Side-chain replacements in a nanobody against a head-tail adaptor protein

The site on this head-tail adaptor protein from Dethiosulfovibrionaceae posed a problem of mixed chemistry. Leucine, valine and isoleucine side chains lay among charged residues on its strands and loops, so a binder had to cover greasy surface while leaving the polar groups with partners or water. All structures and binding outcomes here came from computed models of the interface, with nothing measured.

Target sequence: MRAGQYRDRVEHRRVVKIKDAMGGFKNFEQRLGFRWANVAVPKARDNILAMQGVELRTHVVTVRDRPDAPQMGDILICRALRLRVLAARPDPANACVYLDCVSDKP

Starting nanobody: EVQLVESGGGLVQPGGSLTLSCAASGFTFSNSFDAWYRQAPGKKRELVAAIFPGDFTRYMDSVKGRFTISRDNAKNSVYLQMNSLRAEDTAVYYCARIRLGDNLTASWGQGTLVTVSS

Backbone model:
């Protein structure tokens, strides 16, 4: 990935469990800051996503290979997109990580 | 190549329960997720529930609170617990495994019929 391709400003969040006042657990989105990324729409031959009820949209998000790179379960927010990271695929040769994401809301 | 085999379909009365099972054979990629789809006669196939890596789940609105998707990684199996069944839930239910990446690919089971009728 060329340096000029990291044009999307993405907020990085991590879901953590915290105790609520009732003694149970509640998910909390810890804000981890912003980073530059490339947010792509997959070039899908995606007849499998011709579905109704819940639209599944997927994105590959590319970030630089850094110790604080997003990991599985993290949330990425870019403009109107809210994405959940499902997998991270490091590419050391290109100093980047590919994040396979699904839209977190229909 | 992944092979998926559904079981557990059948005839059930309204308000009843069924558990669907999906046994997968073959290897699983880390960037894959599992889903249940259904198709009623004369309708398009629709997503019912999905389970993602890390056990994050998603449901269509009409089944929330009634259906639960789960996964047993040791058995390479996916389940759909269906409670409070309604006539509208009558369909052929399909298990799918969907690989993410630059191109999405899916493996489908043959389907199992669920009939909700008095």
């Amino acid at each position: 990935m060329r340096a000029g391709q990291y044009r999307d400003r993405v907020e990085h969040r991590r879901v953590v469990k915290i105790k609520d006042a009732m003694g149970g657990f509640k998910n909390f989105e810890q804000r981890l800051g912003f980073r530059w990324a490339n947010v792509a729409v997959p070039k899908a031959r995606d007849n499998i996503l011709a579905m109704q009820g819940v639209e599944l949209r997927t994105h590959v998000v590319t970030v630089r290979d850094r110790p604080d790179a997003p990991q599985m379960g993290d949330i990425l927010i870019c403009r109107a997109l809210r994405l959940r990271v499902l997998a991270a695929r490091p590419d050391p040769a290109n100093a980047c990580v590919y994040l396979d994401c699904v839209s977190d809301k229909p | 190549e992944v092979q998926l085999v559904e079981s557990g379909g059948g005839l059930v009365q309204p308000g009843g329960s069924l558990t669907l099972s999906c046994a997968a054979s073959g290897f699983t990629f880390s960037n894959s997720f599992d889903a249940w789809y259904r198709q009623a006669p004369g309708k398009k196939r629709e997503l019912v529930a999905a389970i993602f890596p890390g056990d994050f789940t998603r449901y269509m609105d009409s089944v929330k609170g009634r259906f639960t998707i789960s996964r047993d990684n040791a058995k390479n199996s996916v389940y759909l617990q269906m409670n409070s069944l309604r006539a509208e839930d009558t369909a052929v239910y399909y298990c799918a495994r969907i690989r993410l990446g630059d191109n999405l690919t899916a493996s489908w089971g043959q389907g199992t019929l669920v009939t909700v009728s008095s």

Numbering ran sequentially along each chain, without an antibody scheme. At the start, binder Phe52 in CDR2 rested on target Leu56, Leu86 and Val102. In CDR3, binder Leu100 lay against target Thr58, Leu86 and Asp100, and binder Leu104 against target Ala44, Ile48, Leu49 and Thr58. Each step made two replacements in the running best, so their effects could not be cleanly separated.

Step 1 changed Pro53 to Trp and Asn103 to Glu, and with both present the binder's predicted hold loosened. The indole settled on target Met72 and Leu86, which proline had only grazed, but Glu103 gave up the hydrogen bond to target Arg45. The binder also shifted, parting its Leu100 from target Thr58. These losses may have outweighed the added packing.

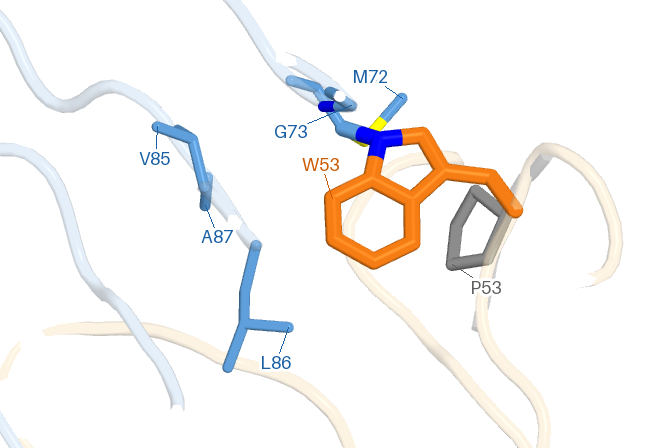
Pro53 to Trp near target Met72 and Leu86, with the old side chain gray, the new one orange and target residues blue. These views use one predicted model apiece and draw its polar contacts as dashes; some don't hold up in repeat predictions, and the text doesn't count them.

In step 2, introducing Arg58 to Asn and Asn103 to Gly was expected to make binding far weaker. Binder Arg58 had hydrogen-bonded to the backbone of target Ser103 and Asp104, and binder Asn103 to target Arg45. The variant could not be placed reliably, but a shorter side chain at 58 and none at 103 plausibly cost those bonds.

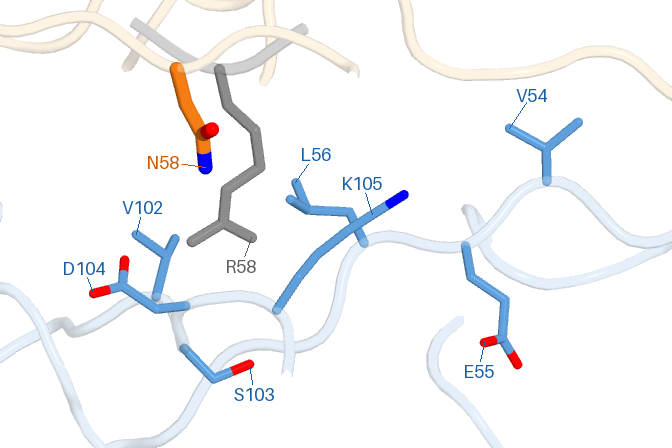
Arg58 to Asn, with target Val102, Ser103 and Asp104.

For the step 3 variant, Arg58 to His with Ala106 to Met, the modelled interface bound far worse. No dependable pose emerged. Histidine may have lacked arginine's reach to the target backbone, and methionine may have crowded target Ile48, where alanine had fitted.

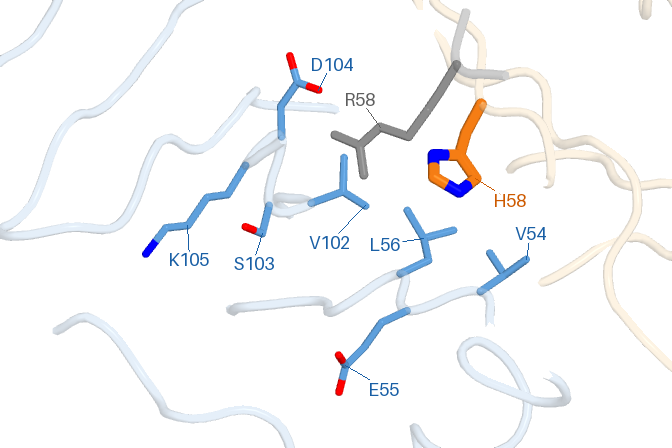
Arg58 to His, with target Glu55, Ser103 and Asp104.

Step 4, Pro53 to Gln with Tyr59 to Arg, gave a binder predicted to be looser than the running best. Gln53 leaned on target Met72, while position 59 had no lasting contact before or after. In a shifted pose, binder Phe56 and Arg58 reached target Val102, but binder Leu100 traded target Thr58 and Asp100 for Ala87, possibly a poor exchange.

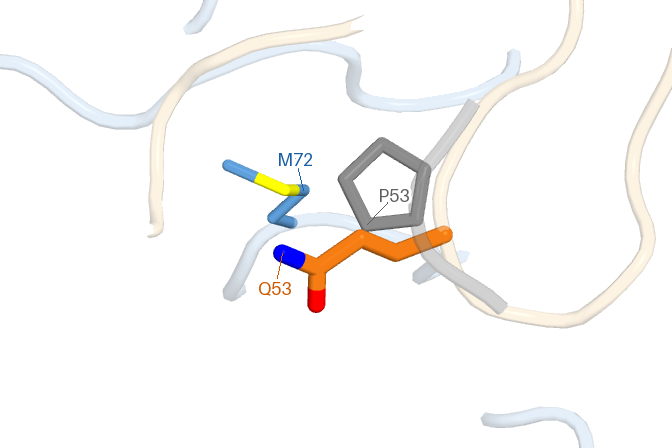
Pro53 to Gln beside target Met72.

Step 5, Ile98 to Tyr with Thr105 to Leu, brought a large loss of predicted affinity. Binder Ile98 had made no steady contact, and Thr105 had only brushed target Ile48. With no trustworthy pose for the variant, the contacts left the loss unexplained. The starting design remained the running best.

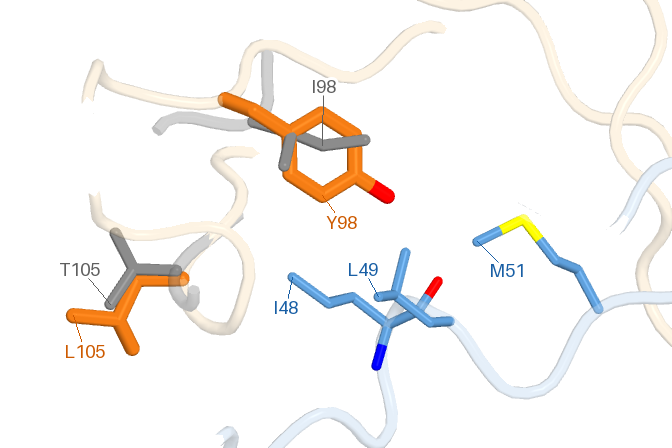
Ile98 to Tyr and Thr105 to Leu, with target Ile48, Leu49 and Met51.

Step 6 changed Phe52 to Leu and Phe56 to Ile, and predicted binding improved. Leu52 kept the ring's partners, target Leu56, Leu86 and Val102, suggesting that this hydrophobic patch did not require an aromatic group. Ile56 only skimmed target Arg84 and Leu86, whereas Phe56 had rested on Arg84. The contacts gave no clear reason for the gain. Both replacements entered the running best.

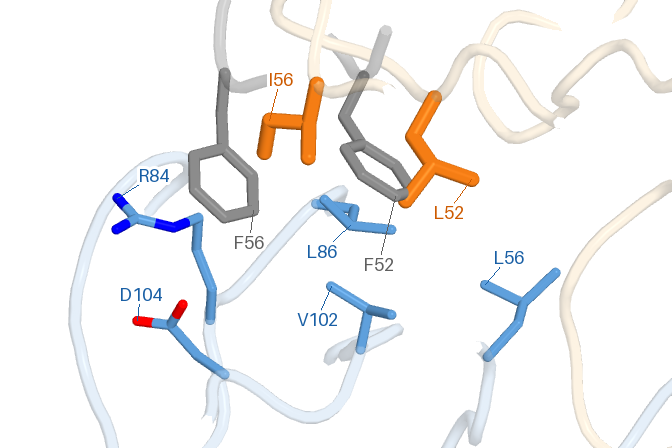
Phe52 to Leu and Phe56 to Ile, with target Leu56, Arg84, Leu86 and Val102.

With Asn103 to Gly and Leu104 to Glu in place at step 7, the computed hold loosened sharply. In the running best, binder Leu104 had nestled against target Pro42, Ala44 and Ile48 and shared a backbone hydrogen bond with Lys43. Glu104 instead met target Leu49 and formed a salt bridge with Arg57, while Gly103 made no lasting contact. The pose moved, and binder Leu100 and Gly101 both lost target Asp100. The new charge pair apparently could not compensate for an unseated CDR3.

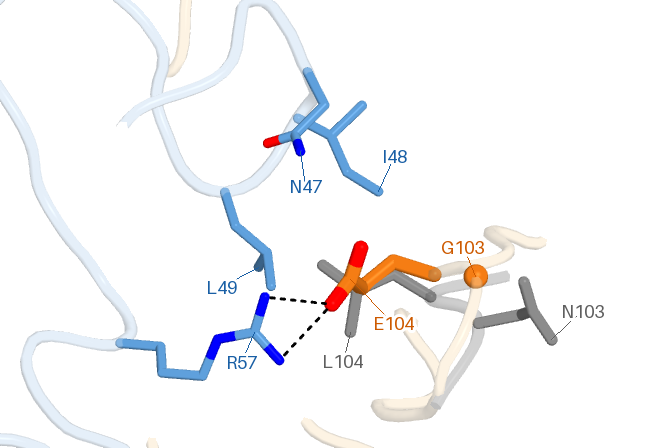
Asn103 to Gly and Leu104 to Glu, with target Ile48, Leu49 and Arg57.

Adding Ala50 to Met and Leu52 to Met in step 8 was predicted to weaken binding greatly. Binder Ala50 had lain at the edge of target Leu56, which binder Leu52 also covered. Two long, flexible side chains may have overfilled that space, though there was no reliable pose to check.

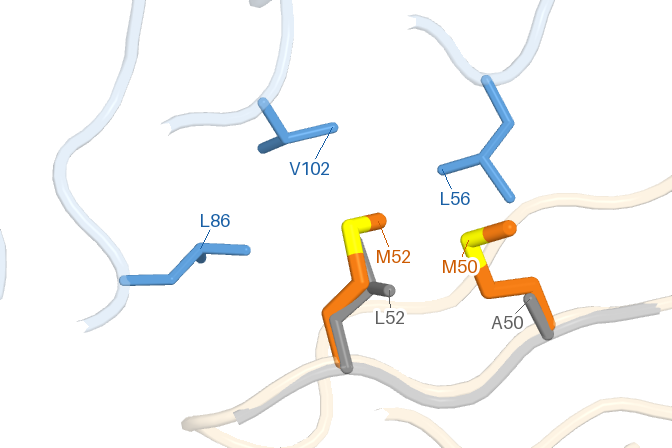
Ala50 to Met and Leu52 to Met, with target Leu56, Leu86 and Val102.

For Gly54 to Trp with Leu100 to Asn, in step 9, modelled binding was much worse. Trp54 spread over target Met72, Gly73, Arg84, Val85 and Leu86, where glycine had scarcely reached Met72. Asn100 kept target Leu86 but lost Thr58 and Asp100. As the binder shifted, backbone hydrogen bonds from its Gly101 to target Asp100 and its Asp102 to target Lys43 disappeared. Extra CDR2 packing again seemed a poor substitute for CDR3 contacts.

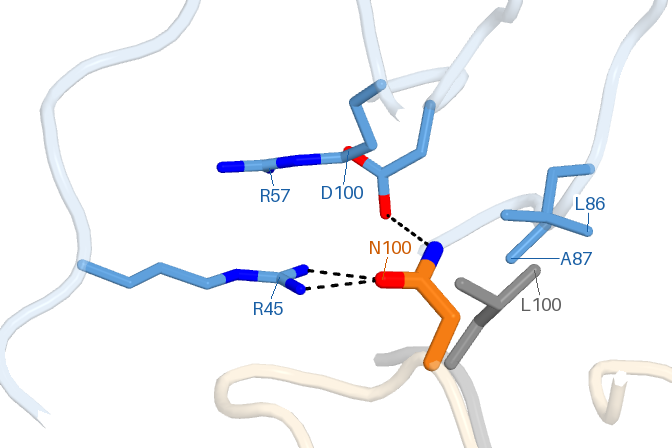
Leu100 to Asn, with target Leu86, Ala87 and Asp100.

Step 10, Gly101 to Leu with Asn103 to Tyr, was computed to bind far more loosely than the running best. The backbone of binder Gly101 had bonded to target Asp100, while Asn103 had only grazed target Pro42 and Lys43. The variant's placement was uncertain, but added bulk may have disturbed a loop shape that relied on glycine.

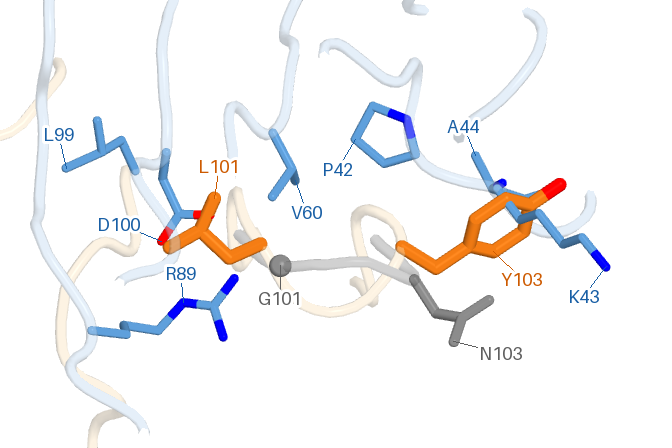
Gly101 to Leu and Asn103 to Tyr, with target Pro42, Lys43 and Asp100.

Step 11, Leu52 to Phe with Arg58 to Asn, produced a steep drop in predicted affinity. No credible pose was found. Phenylalanine had already fitted at 52 in the starting design, so suspicion fell more on losing binder Arg58, which by then bonded to the backbone of target Glu55 and Ser103.

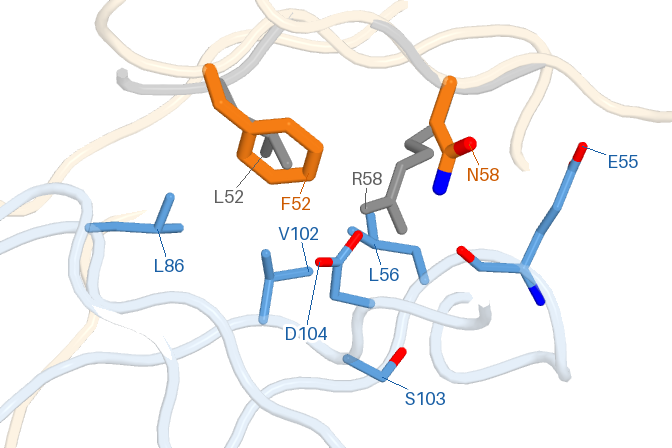
Leu52 to Phe and Arg58 to Asn, with target Glu55, Leu56, Leu86 and Ser103.

Step 12 changed Ala50 to Trp and Tyr59 to His, and a severe impairment of predicted binding followed. The old residues had only lightly touched target Leu56 and Glu55, respectively. An indole may have been too large for alanine's place, but without a dependable pose the cause stayed open.

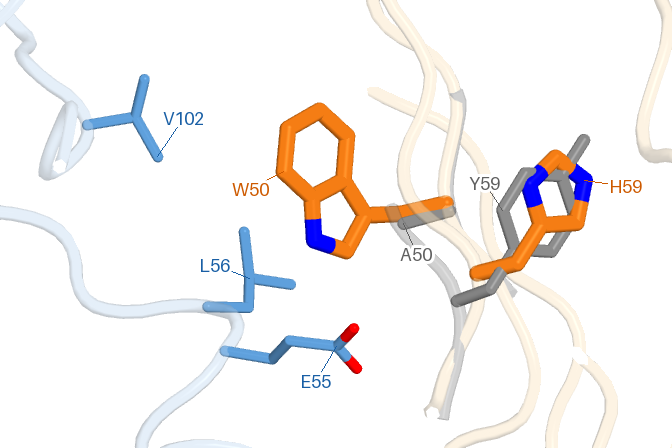
Ala50 to Trp and Tyr59 to His, with target Glu55, Leu56 and Val102.

Once Asp102 to Phe and Asn103 to Asp were present in step 13, the modelled hold tightened. Binder position 102 kept its backbone hydrogen bond with target Lys43, and its new ring lay against Ala40, Val60 and Tyr98 on the target's strands. Asp103 only brushed target Lys43, and binder Asn31 gained contact with target Arg89. Covering more nonpolar surface while preserving the backbone pairing seemed the likeliest benefit. Both replacements were carried forward.

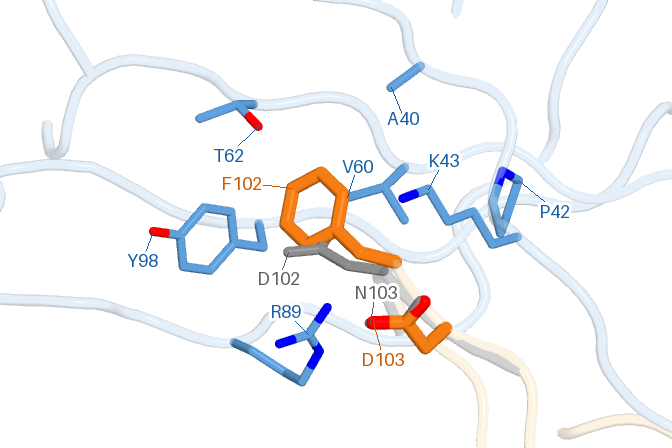
Asp102 to Phe and Asn103 to Asp, with target Ala40, Lys43, Val60 and Tyr98.

In step 14, introducing Ile56 to Phe and Arg58 to Lys was expected to make binding weaker. Binder Ile56 had by then settled against target Arg84, whereas Phe56 merely skimmed target Asp104. Lys58 kept the positive charge but lost the hydrogen bonds to the backbone of target Glu55 and Ser103, suggesting that arginine's branched array of donors offered more than charge alone.

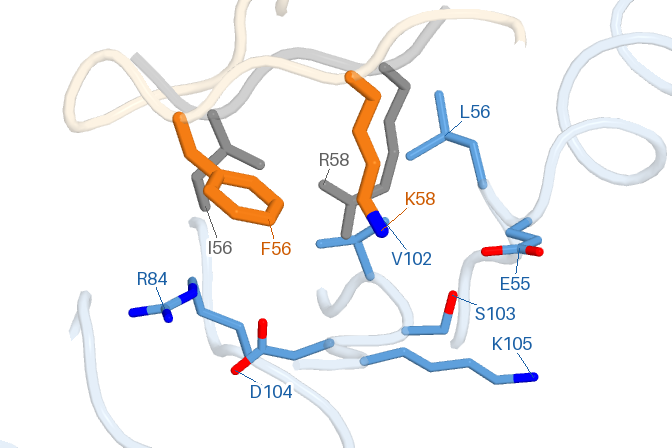
Ile56 to Phe and Arg58 to Lys, with target Glu55, Arg84, Ser103 and Asp104.

For the step 15 variant, Ala50 to Trp with Ile56 to Tyr, the computed interface bound far worse. Trp50 pressed on target Val54 and Leu56, and Tyr56 exchanged packing on target Arg84 for a hydrogen bond to Asp104. Meanwhile binder Leu47 and Leu52 lost target Leu56, and binder Arg58 lost its bond to target Glu55. The indole appeared to gain its contacts by displacing its neighbours.

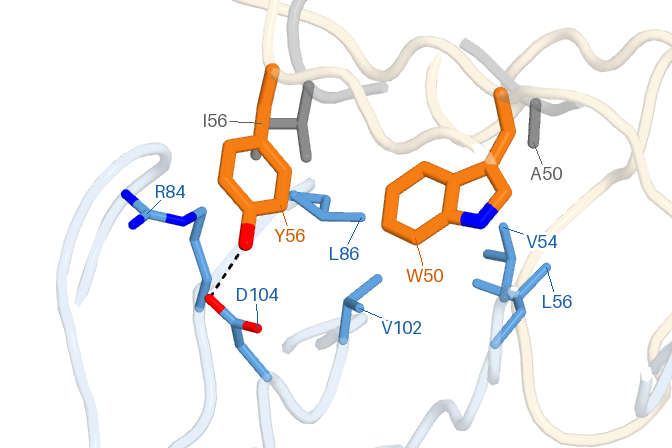
Ala50 to Trp and Ile56 to Tyr, with target Val54, Leu56, Arg84 and Asp104.

Step 16, Ser32 to Tyr with Leu52 to Phe, gave a binder predicted to be tighter than the running best. Phe52 covered target Leu56, Leu86 and Val102 as leucine had, and position 32 made no steady contact in either form. Elsewhere, binder Asn31 gained target Ala87, binder Leu47 moved from target Leu56 to Leu49, and binder Arg58 traded its bond to target Glu55 for packing on Met51. Binder Phe33 also left target Leu56. The benefit may have come from this resettling, and both replacements were kept.

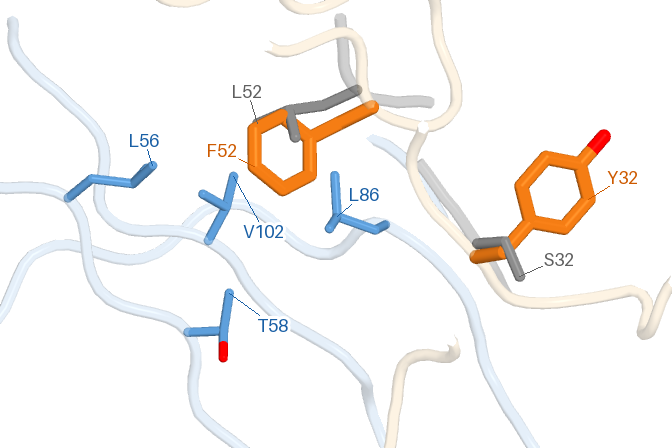
Ser32 to Tyr and Leu52 to Phe, with target Leu56, Leu86 and Val102.

Step 17, Phe33 to Tyr with Phe52 to Tyr, led to a large predicted loss of affinity. Binder Phe33 had rested on target Leu49, and Phe52 on target Leu56, Leu86 and Val102. The variant had no reliable pose, but its hydroxyls may have been costly to bury among side chains that offered no hydrogen bonds.

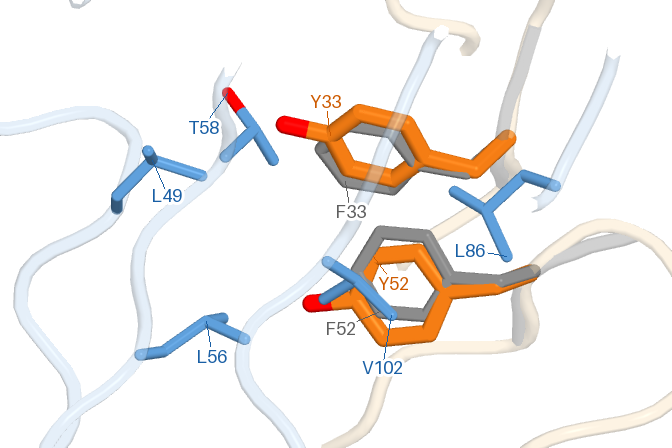
Phe33 to Tyr and Phe52 to Tyr, with target Leu49, Leu56, Leu86 and Val102.

The best design overall came from step 16, with a confidently modelled interface and far better predicted binding than the start. It carried Ser32 to Tyr, Phe56 to Ile, Asp102 to Phe and Asn103 to Asp, position 52 having returned to Phe.

Final nanobody: EVQLVESGGGLVQPGGSLTLSCAASGFTFSNYFDAWYRQAPGKKRELVAAIFPGDITRYMDSVKGRFTISRDNAKNSVYLQMNSLRAEDTAVYYCARIRLGFDLTASWGQGTLVTVSS

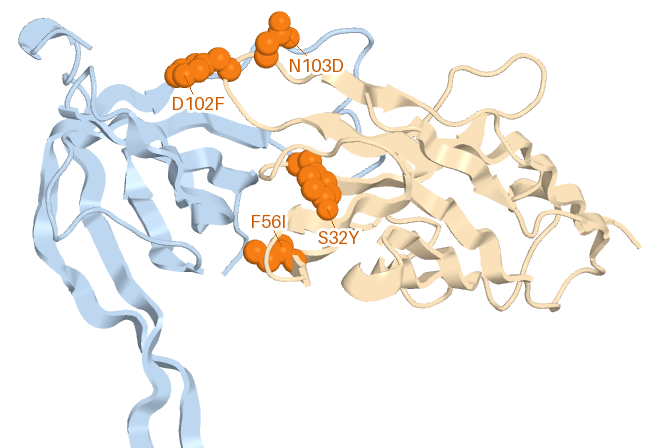
The whole final complex, with the target pale blue, the binder pale orange and side chains that differ from the start as orange spheres.

For this target, the predictions favored a CDR3 that combined backbone hydrogen bonds with hydrophobic packing. Binder Gly101 bonded to target Asp100, and binder Phe102 and Leu104 paired with the backbone of target Lys43. Binder Leu100 covered target Leu86, the Phe102 ring covered target Val60 and Tyr98, and Leu104 covered target Pro42, Ala44 and Leu49. An acid suited binder position 103, where Asp ended in a salt bridge with target Arg45. Outside CDR3, the favored binder had Phe at 33, Phe or Leu at 52, Ile at 56 against target Arg84, and Arg at 58 reaching the target backbone.

With the caution that replacements came in pairs, the predictions disfavored bulk at binder positions 50, 53, 54 and 101, polar residues at 100 and 104, hydroxyls on the rings at 33 and 52, and every substitute tried for Arg58. New contacts tended to help only when the CDR3 loop stayed seated.